Biochemist: Which surface of this bacterial MPN domain-containing protein does the nanobody cover?

The target is: MDTANALIERQIISIGTLNASLVHPREVFEPAIALRAAGIIAAHNHPSGNVEPSQDDLAITKRLAEAGKIMGIGLTDHVILGKNEFLSFKNKGLI

The starting nanobody is: QVQLQESGGGLVQAGGSLRLSCAASGRSISEYAIGWFRQAPGKEREFVAAILGRTGVTKYVDSVKGRFTISRDNSKNTVYLEMNSLKPEDTAVYYCGATPESARVRLTPSGFDYWGQGTQVTVSS

Here is the predicted structure of the unmutated complex.
Amino acid sequence: MDTANALIERQIISIGTLNASLVHPREVFEPAIALRAAGIIAAHNHPSGNVEPSQDDLAITKRLAEAGKIMGIGLTDHVILGKNEFLSFKNKGLI
Amino acid sequence: QVQLQESGGGLVQAGGSLRLSCAASGRSISEYAIGWFRQAPGKEREFVAAILGRTGVTKYVDSVKGRFTISRDNSKNTVYLEMNSLKPEDTAVYYCGATPESARVRLTPSGFDYWGQGTQVTVSS
Repeated sequence: MDTANALIERQIISIGTLNASLVHPREVFEPAIALRAAGIIAAHNHPSGNVEPSQDDLAITKRLAEAGKIMGIGLTDHVILGKNEFLSFKNKGLI
Repeated sequence: QVQLQESGGGLVQAGGSLRLSCAASGRSISEYAIGWFRQAPGKEREFVAAILGRTGVTKYVDSVKGRFTISRDNSKNTVYLEMNSLKPEDTAVYYCGATPESARVRLTPSGFDYWGQGTQVTVSS
């Protein structure tokens, strides 16, 4: 929602506990489209508390980045939330 | 390099609200992970909430979820902690900490490099 009649640079999208085969770009990007955001940041938690990227995390990140390129709503980062830490894909060089 | 100054603490009745500010100088908060920690008498400093400066992604300790909100205002180089529905067990000195944002950010006192002086929050029953 555009609560201030201003462009929203980035929308943070929480993906929850990730199952890459069930996450679809149309659902992830819908809020960003509705708010006219210029990009998204994906965030999800690992129930284990460990922030190491899984194969599924890598696959969904690639898929969202590709969809974002097509829609002009770039995936600027993917952040994993662990028990006592964050991990940034961008800062780790994975995007 | 970055200097941090907390403000906004005080005495409040249970159920009340306070807003803490962490004003940064020397460097932009967008370069850091900024966290609020608290230390109650006789206890160790513990994590409360953090915000990543570049992305704005947040995390909270479970005991404050739904009651506290961390936010930032880059134009004022300031991070805020809005504290609602305060309880006597929230009584503590609240510290703002900063660490340069890296691939992994650990949300413990040892994971943060720069600290403010603290601001006292006292919640009376």

Structural biologist: Its CDR2 and CDR3 loops cover several strands and the neighbouring loops and helix. Residue numbers run sequentially along each chain, without antibody numbering. All structures and outcomes here are predictions, untested by experiment.

Biochemist: What does alanine 103 to valine do in CDR3?

Structural biologist: The modelled interface deteriorates. Valine keeps the backbone hydrogen bond to target Ser88, still touches Asn91 and Lys92, and adds Leu87. A branched side chain may fit awkwardly here.

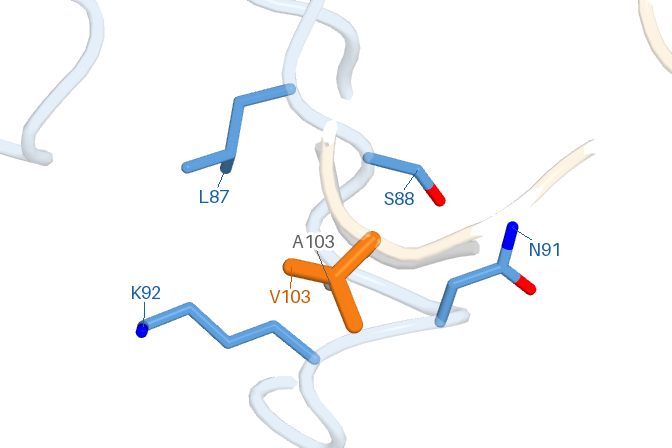
Alanine 103 to valine near Leu87, Ser88, Asn91 and Lys92, with the old side chain gray, the new orange and target residues blue. These views use one predicted model apiece and draw its polar contacts as dashes; only those that persist from model to model count as bonds in the text.

Biochemist: And arginine 54 to tyrosine in CDR2, with arginine 104 to valine in CDR3?

Structural biologist: Predicted binding is about level with the incumbent, our best design so far. Position 54 gives up its salt bridge to target Asp77 and hydrogen bond to Ser88, but escapes Arg10's like charge. Position 104 loses salt bridges to Glu52 and Glu85 while still touching Leu87. Gains and losses may cancel.

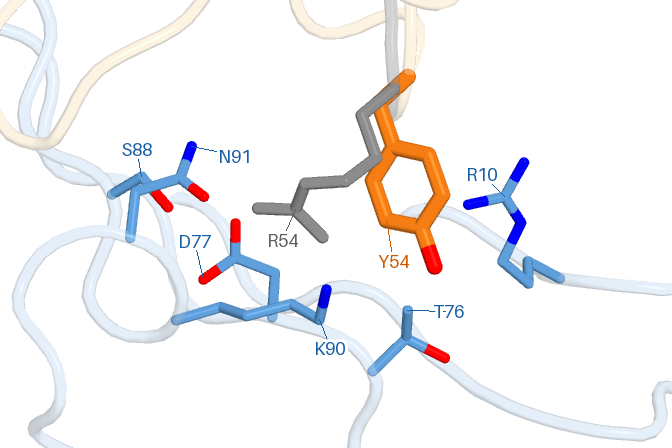
Arginine 54 to tyrosine near target Arg10, Asp77 and Ser88.

Biochemist: What about valine 105 to alanine in CDR3?

Structural biologist: It is predicted to weaken binding greatly, leaving no reliable docking. Valine lies against target Phe86 and hydrogen-bonds to its backbone. Alanine could make that bond too, so the lost side-chain packing probably matters.

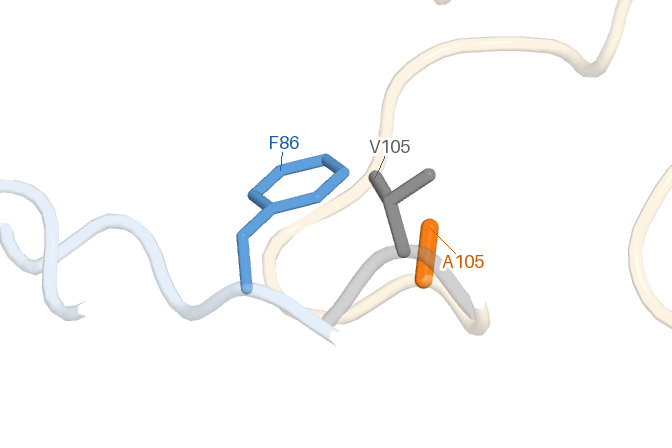
Valine 105 to alanine beside target Phe86.

Biochemist: Suppose we take valine 105 to tyrosine and arginine 106 to tyrosine?

Structural biologist: The modelled interface deteriorates sharply, and the nanobody's placement becomes uncertain. The incumbent's Arg106 only grazes target Asn84 and Glu85, so I suspect crowding between Tyr105 and target Phe86, though neither substitution is isolated.

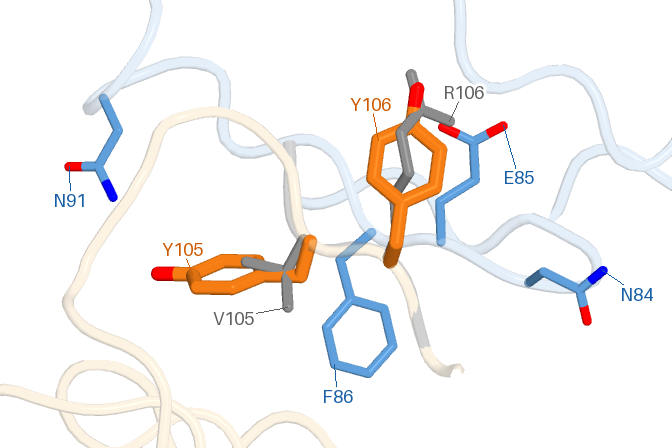
Valine 105 to tyrosine and arginine 106 to tyrosine near target Asn84, Glu85 and Phe86.

Biochemist: How does valine 57 to phenylalanine in CDR2 fare with alanine 103 to tyrosine?

Structural biologist: Predicted binding is much weaker, with no trustworthy complex. Val57 normally nestles against target Ile12, Val79 and Phe86, and Ala103 against Asn91 and Lys92. Either ring could be too large.

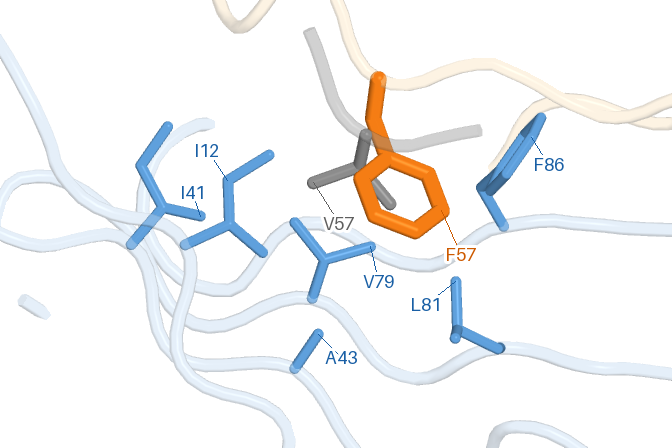
Valine 57 to phenylalanine near target Ile12, Val79 and Phe86.

Biochemist: And threonine 108 to lysine in CDR3?

Structural biologist: The modelled interface is essentially unchanged. Neither side chain touches the target consistently, so the added charge apparently finds no partner.

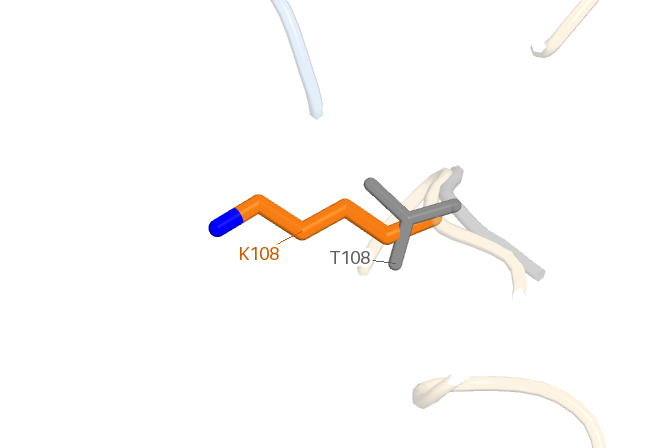
Threonine 108 to lysine, with no target residue near enough to draw.

Biochemist: What comes of glycine 56 to methionine in CDR2, plus leucine 107 to histidine in CDR3?

Structural biologist: This variant is predicted to weaken binding severely and cannot be placed with confidence. Gly56 brushes target Ile12, while Leu107 bonds to the Asn84 backbone and contacts Glu85 and Phe86. Methionine might restrict the loop, or polar histidine might suit Phe86 poorly.

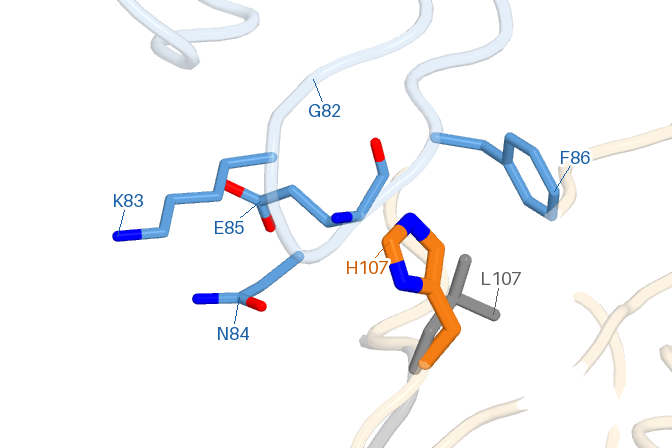
Leucine 107 to histidine near target Asn84, Glu85 and Phe86.

Biochemist: Within CDR2, what about alanine 50 to isoleucine and leucine 52 to methionine?

Structural biologist: The modelled interface deteriorates badly, losing any dependable arrangement. Ala50 just reaches target Phe86, and Leu52 rests on Val79 and Phe86. Both replacements are hydrophobic, so shape is the likelier problem.

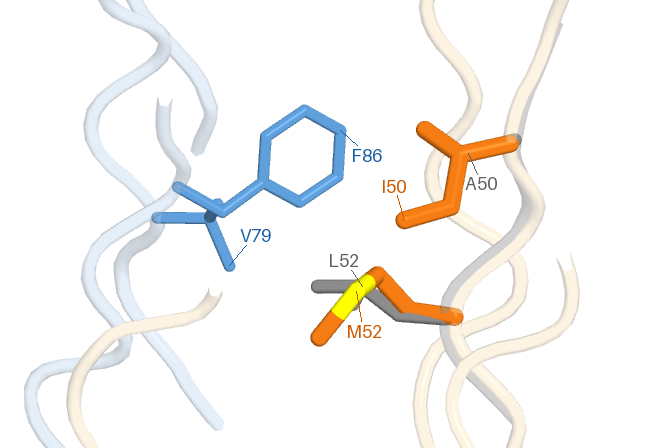
Alanine 50 to isoleucine and leucine 52 to methionine around target Val79 and Phe86.

Biochemist: And threonine 55 to valine in CDR2, with threonine 108 to arginine?

Structural biologist: Predicted binding holds roughly steady. Valine, shaped like threonine, keeps target Ile41 but loses Asp77, and position 108 still has no lasting contact. Binder Arg54 drops its bond to Ser88, while Arg104 gains contact with target Val51.

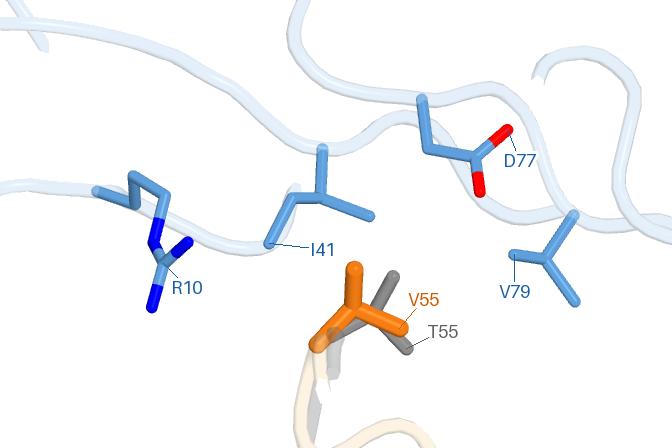
Threonine 55 to valine near target Ile41 and Asp77.

Biochemist: What happens with arginine 104 to tyrosine alone?

Structural biologist: The modelled interface improves, making this the incumbent. Arginine's salt bridges to target Glu52 and Glu85 give way to a ring lying against Val51, Glu52, Glu85, Leu87 and Lys92, with hydrogen bonds to Glu52 and Lys92. Broad packing with a polar tip seems to suit this mixed patch better than charge pairing.

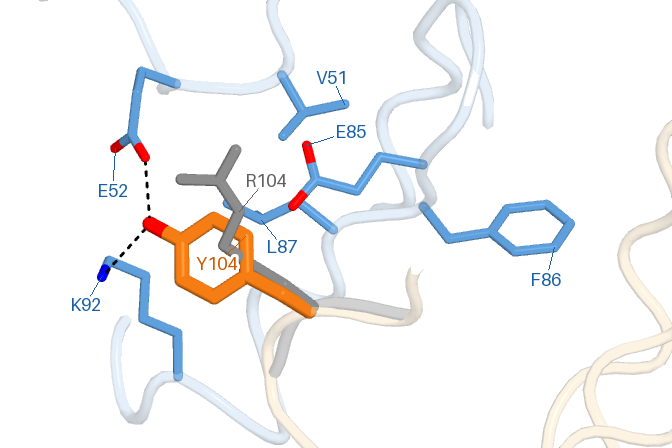
Arginine 104 to tyrosine among target Val51, Glu52, Glu85, Leu87 and Lys92.

Biochemist: On that background, alanine 103 to threonine?

Structural biologist: This is predicted to weaken binding. Threonine adds a hydrogen bond to target Asn91's backbone, but binder Tyr104 loses its packing against Lys92. As with valine, branching here may be unwelcome.

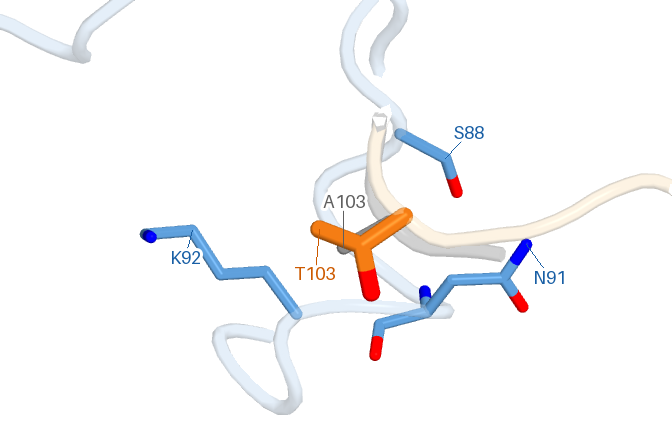
Alanine 103 to threonine near target Ser88, Asn91 and Lys92.

Biochemist: And serine 102 to aspartate with alanine 103 to proline, both in CDR3?

Structural biologist: There is a large deterioration in the modelled interface. Position 102 loses its backbone hydrogen bond to target Asn91, while proline retains alanine's contacts. Proline could strain the loop, but either substitution may be responsible.

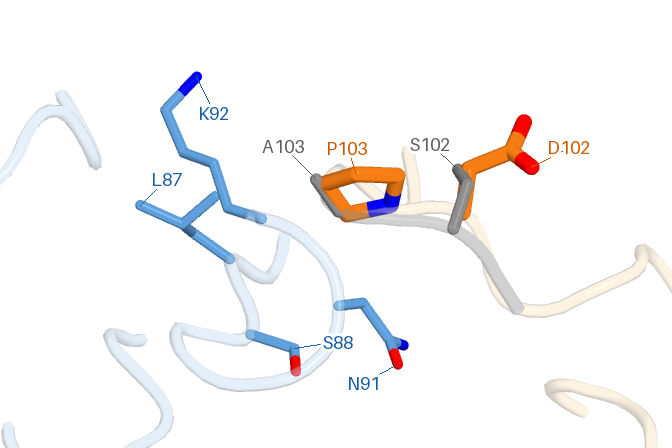
Serine 102 to aspartate and alanine 103 to proline near target Ser88, Asn91 and Lys92.

Biochemist: What about arginine 54 to aspartate with alanine 103 to arginine?

Structural biologist: Predicted binding falls steeply, and no convincing complex emerges. Aspartate would face target Asp77 with a like charge where arginine forms a salt bridge, and Arg103 may crowd Asn91 and Lys92.

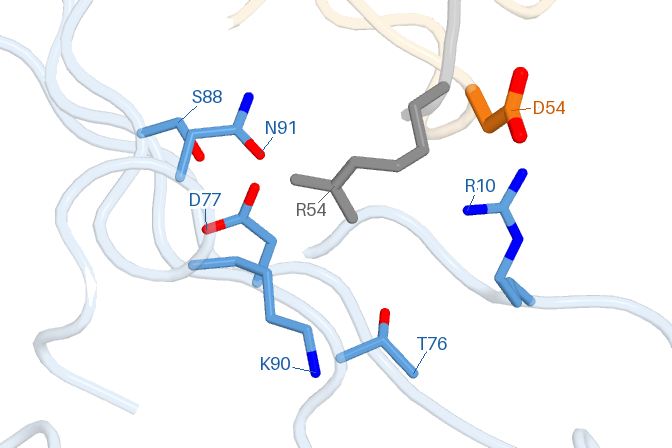
Arginine 54 to aspartate, laid onto the incumbent's pose, near target Arg10, Asp77 and Ser88.

Biochemist: How about glycine 53 to valine in CDR2, with leucine 107 to valine?

Structural biologist: The pair is predicted to strengthen binding and is carried forward. Position 53 makes no steady contact either way. Val107 keeps target Asn84 and Phe86 but releases Glu85, while binder Ala50 now meets Phe86 and Thr108 meets Asn84. The shorter side chain may permit closer seating, though Val53 could help by shaping its loop.

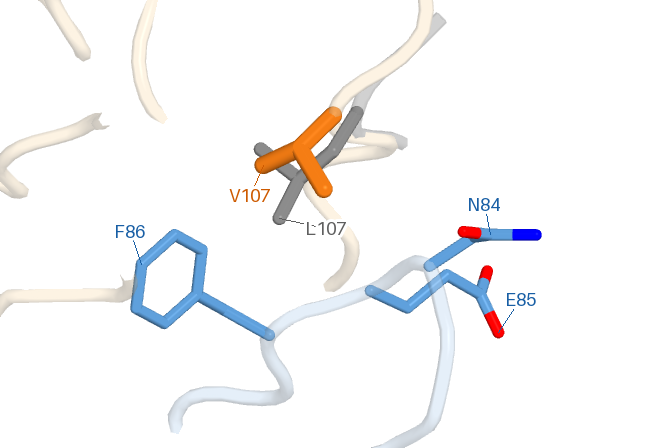
Leucine 107 to valine near target Asn84, Glu85 and Phe86.

Biochemist: And valine 57 to tryptophan with valine 107 to tyrosine?

Structural biologist: The modelled interface becomes far poorer, without a credible docking. Both valines touch target Phe86, with Val57 also against Val79 and Leu81. Large rings probably overfill one or both spaces.

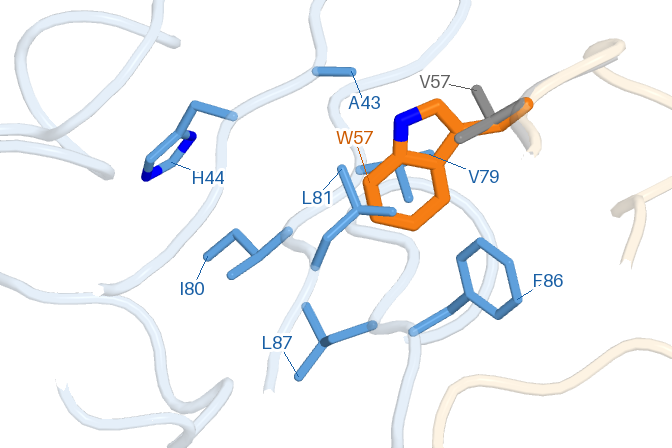
Valine 57 to tryptophan, laid onto the incumbent's pose, near target Val79, Leu81 and Phe86.

Biochemist: What of serine 28 to threonine in CDR1, with lysine 59 to methionine in CDR2?

Structural biologist: The modelled interface improves, and this becomes the incumbent. Position 28 has no stable target contact. Methionine sacrifices lysine's hydrogen bonds to the backbone of target Gly82 and Lys83, but stays against Leu81 and Phe86. An uncharged chain plausibly suits those hydrophobic neighbours, although Thr28 may contribute.

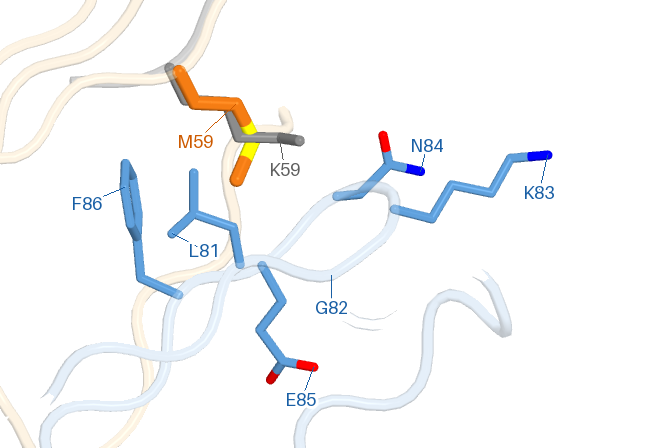
Lysine 59 to methionine near target Leu81, Gly82, Lys83 and Phe86.

Biochemist: And glutamate 101 to histidine in CDR3?

Structural biologist: Binding is predicted to weaken. Glutamate only skims target Asn91, whereas histidine hydrogen-bonds to it. However, binder Ser102 loses its bond to Asn91 and Arg54 its bond to Ser88, perhaps outweighing the gain.

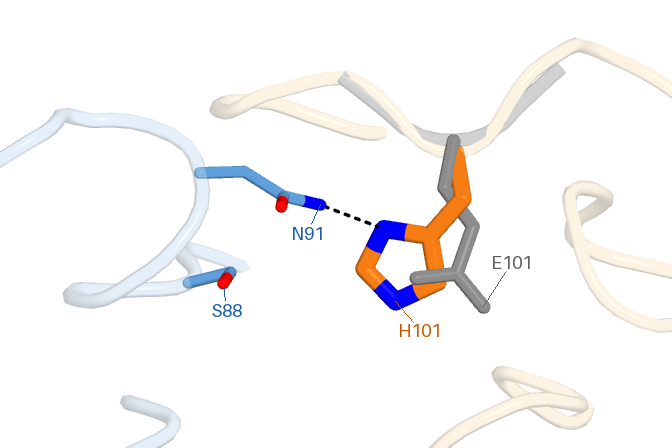
Glutamate 101 to histidine near target Ser88 and Asn91.

Biochemist: What does methionine 59 to lysine do with valine 107 to leucine?

Structural biologist: The modelled interface deteriorates. Lysine regains target Gly82's backbone but loses Leu81. Leucine keeps valine's contacts, yet binder Ala50 leaves Phe86 and Thr108 leaves Asn84. With Thr28 and Val53 still present, this supports Met59 and Val107 as a pair, without separating them.

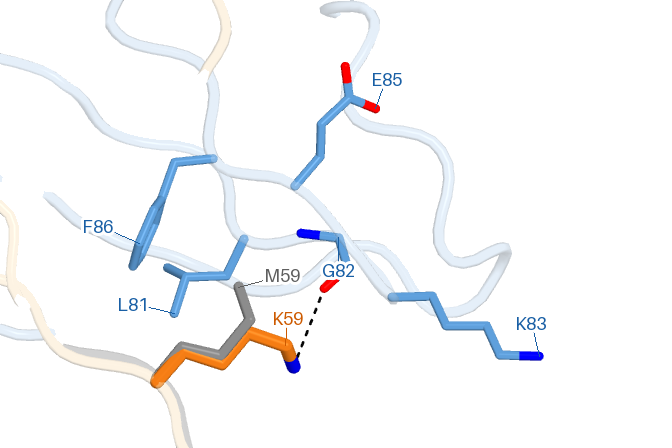
Methionine 59 to lysine near target Leu81, Gly82, Lys83 and Phe86.

Biochemist: Which design is best overall?

Structural biologist: The one carrying Thr28, Val53, Met59, Tyr104 and Val107. Its modelled interface is confident and far better than the starting one.

Its sequence is: QVQLQESGGGLVQAGGSLRLSCAASGRTISEYAIGWFRQAPGKEREFVAAILVRTGVTMYVDSVKGRFTISRDNSKNTVYLEMNSLKPEDTAVYYCGATPESAYVRVTPSGFDYWGQGTQVTVSS

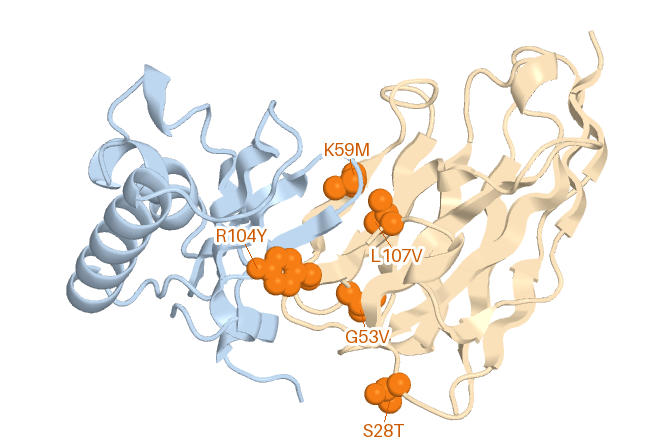
The final complex, with the target pale blue, the binder pale orange and side chains differing from the start as orange spheres.

Biochemist: So what does this target want from a binder?

Structural biologist: The predictions favor modestly sized hydrophobic side chains around target Phe86: binder Ala50, Leu52, Val57, Met59, Val105 and Val107. CDR3 positions 103, 105 and 107 form backbone hydrogen bonds to target Ser88, Phe86 and Asn84, like a neighbouring strand. Position 103 does best as alanine, and 104 as tyrosine, spanning target Glu52 to Lys92. Arg54 pairs with target Asp77 but may be replaceable, and position 108 tolerates positive charge in the variants tried.

The predictions argue against shrinking Val105, branching at 103 and, on evidence from paired substitutions, large rings at 57, 105 or 107. They also caution against adding a hydrogen bond at the expense of contacts already in place.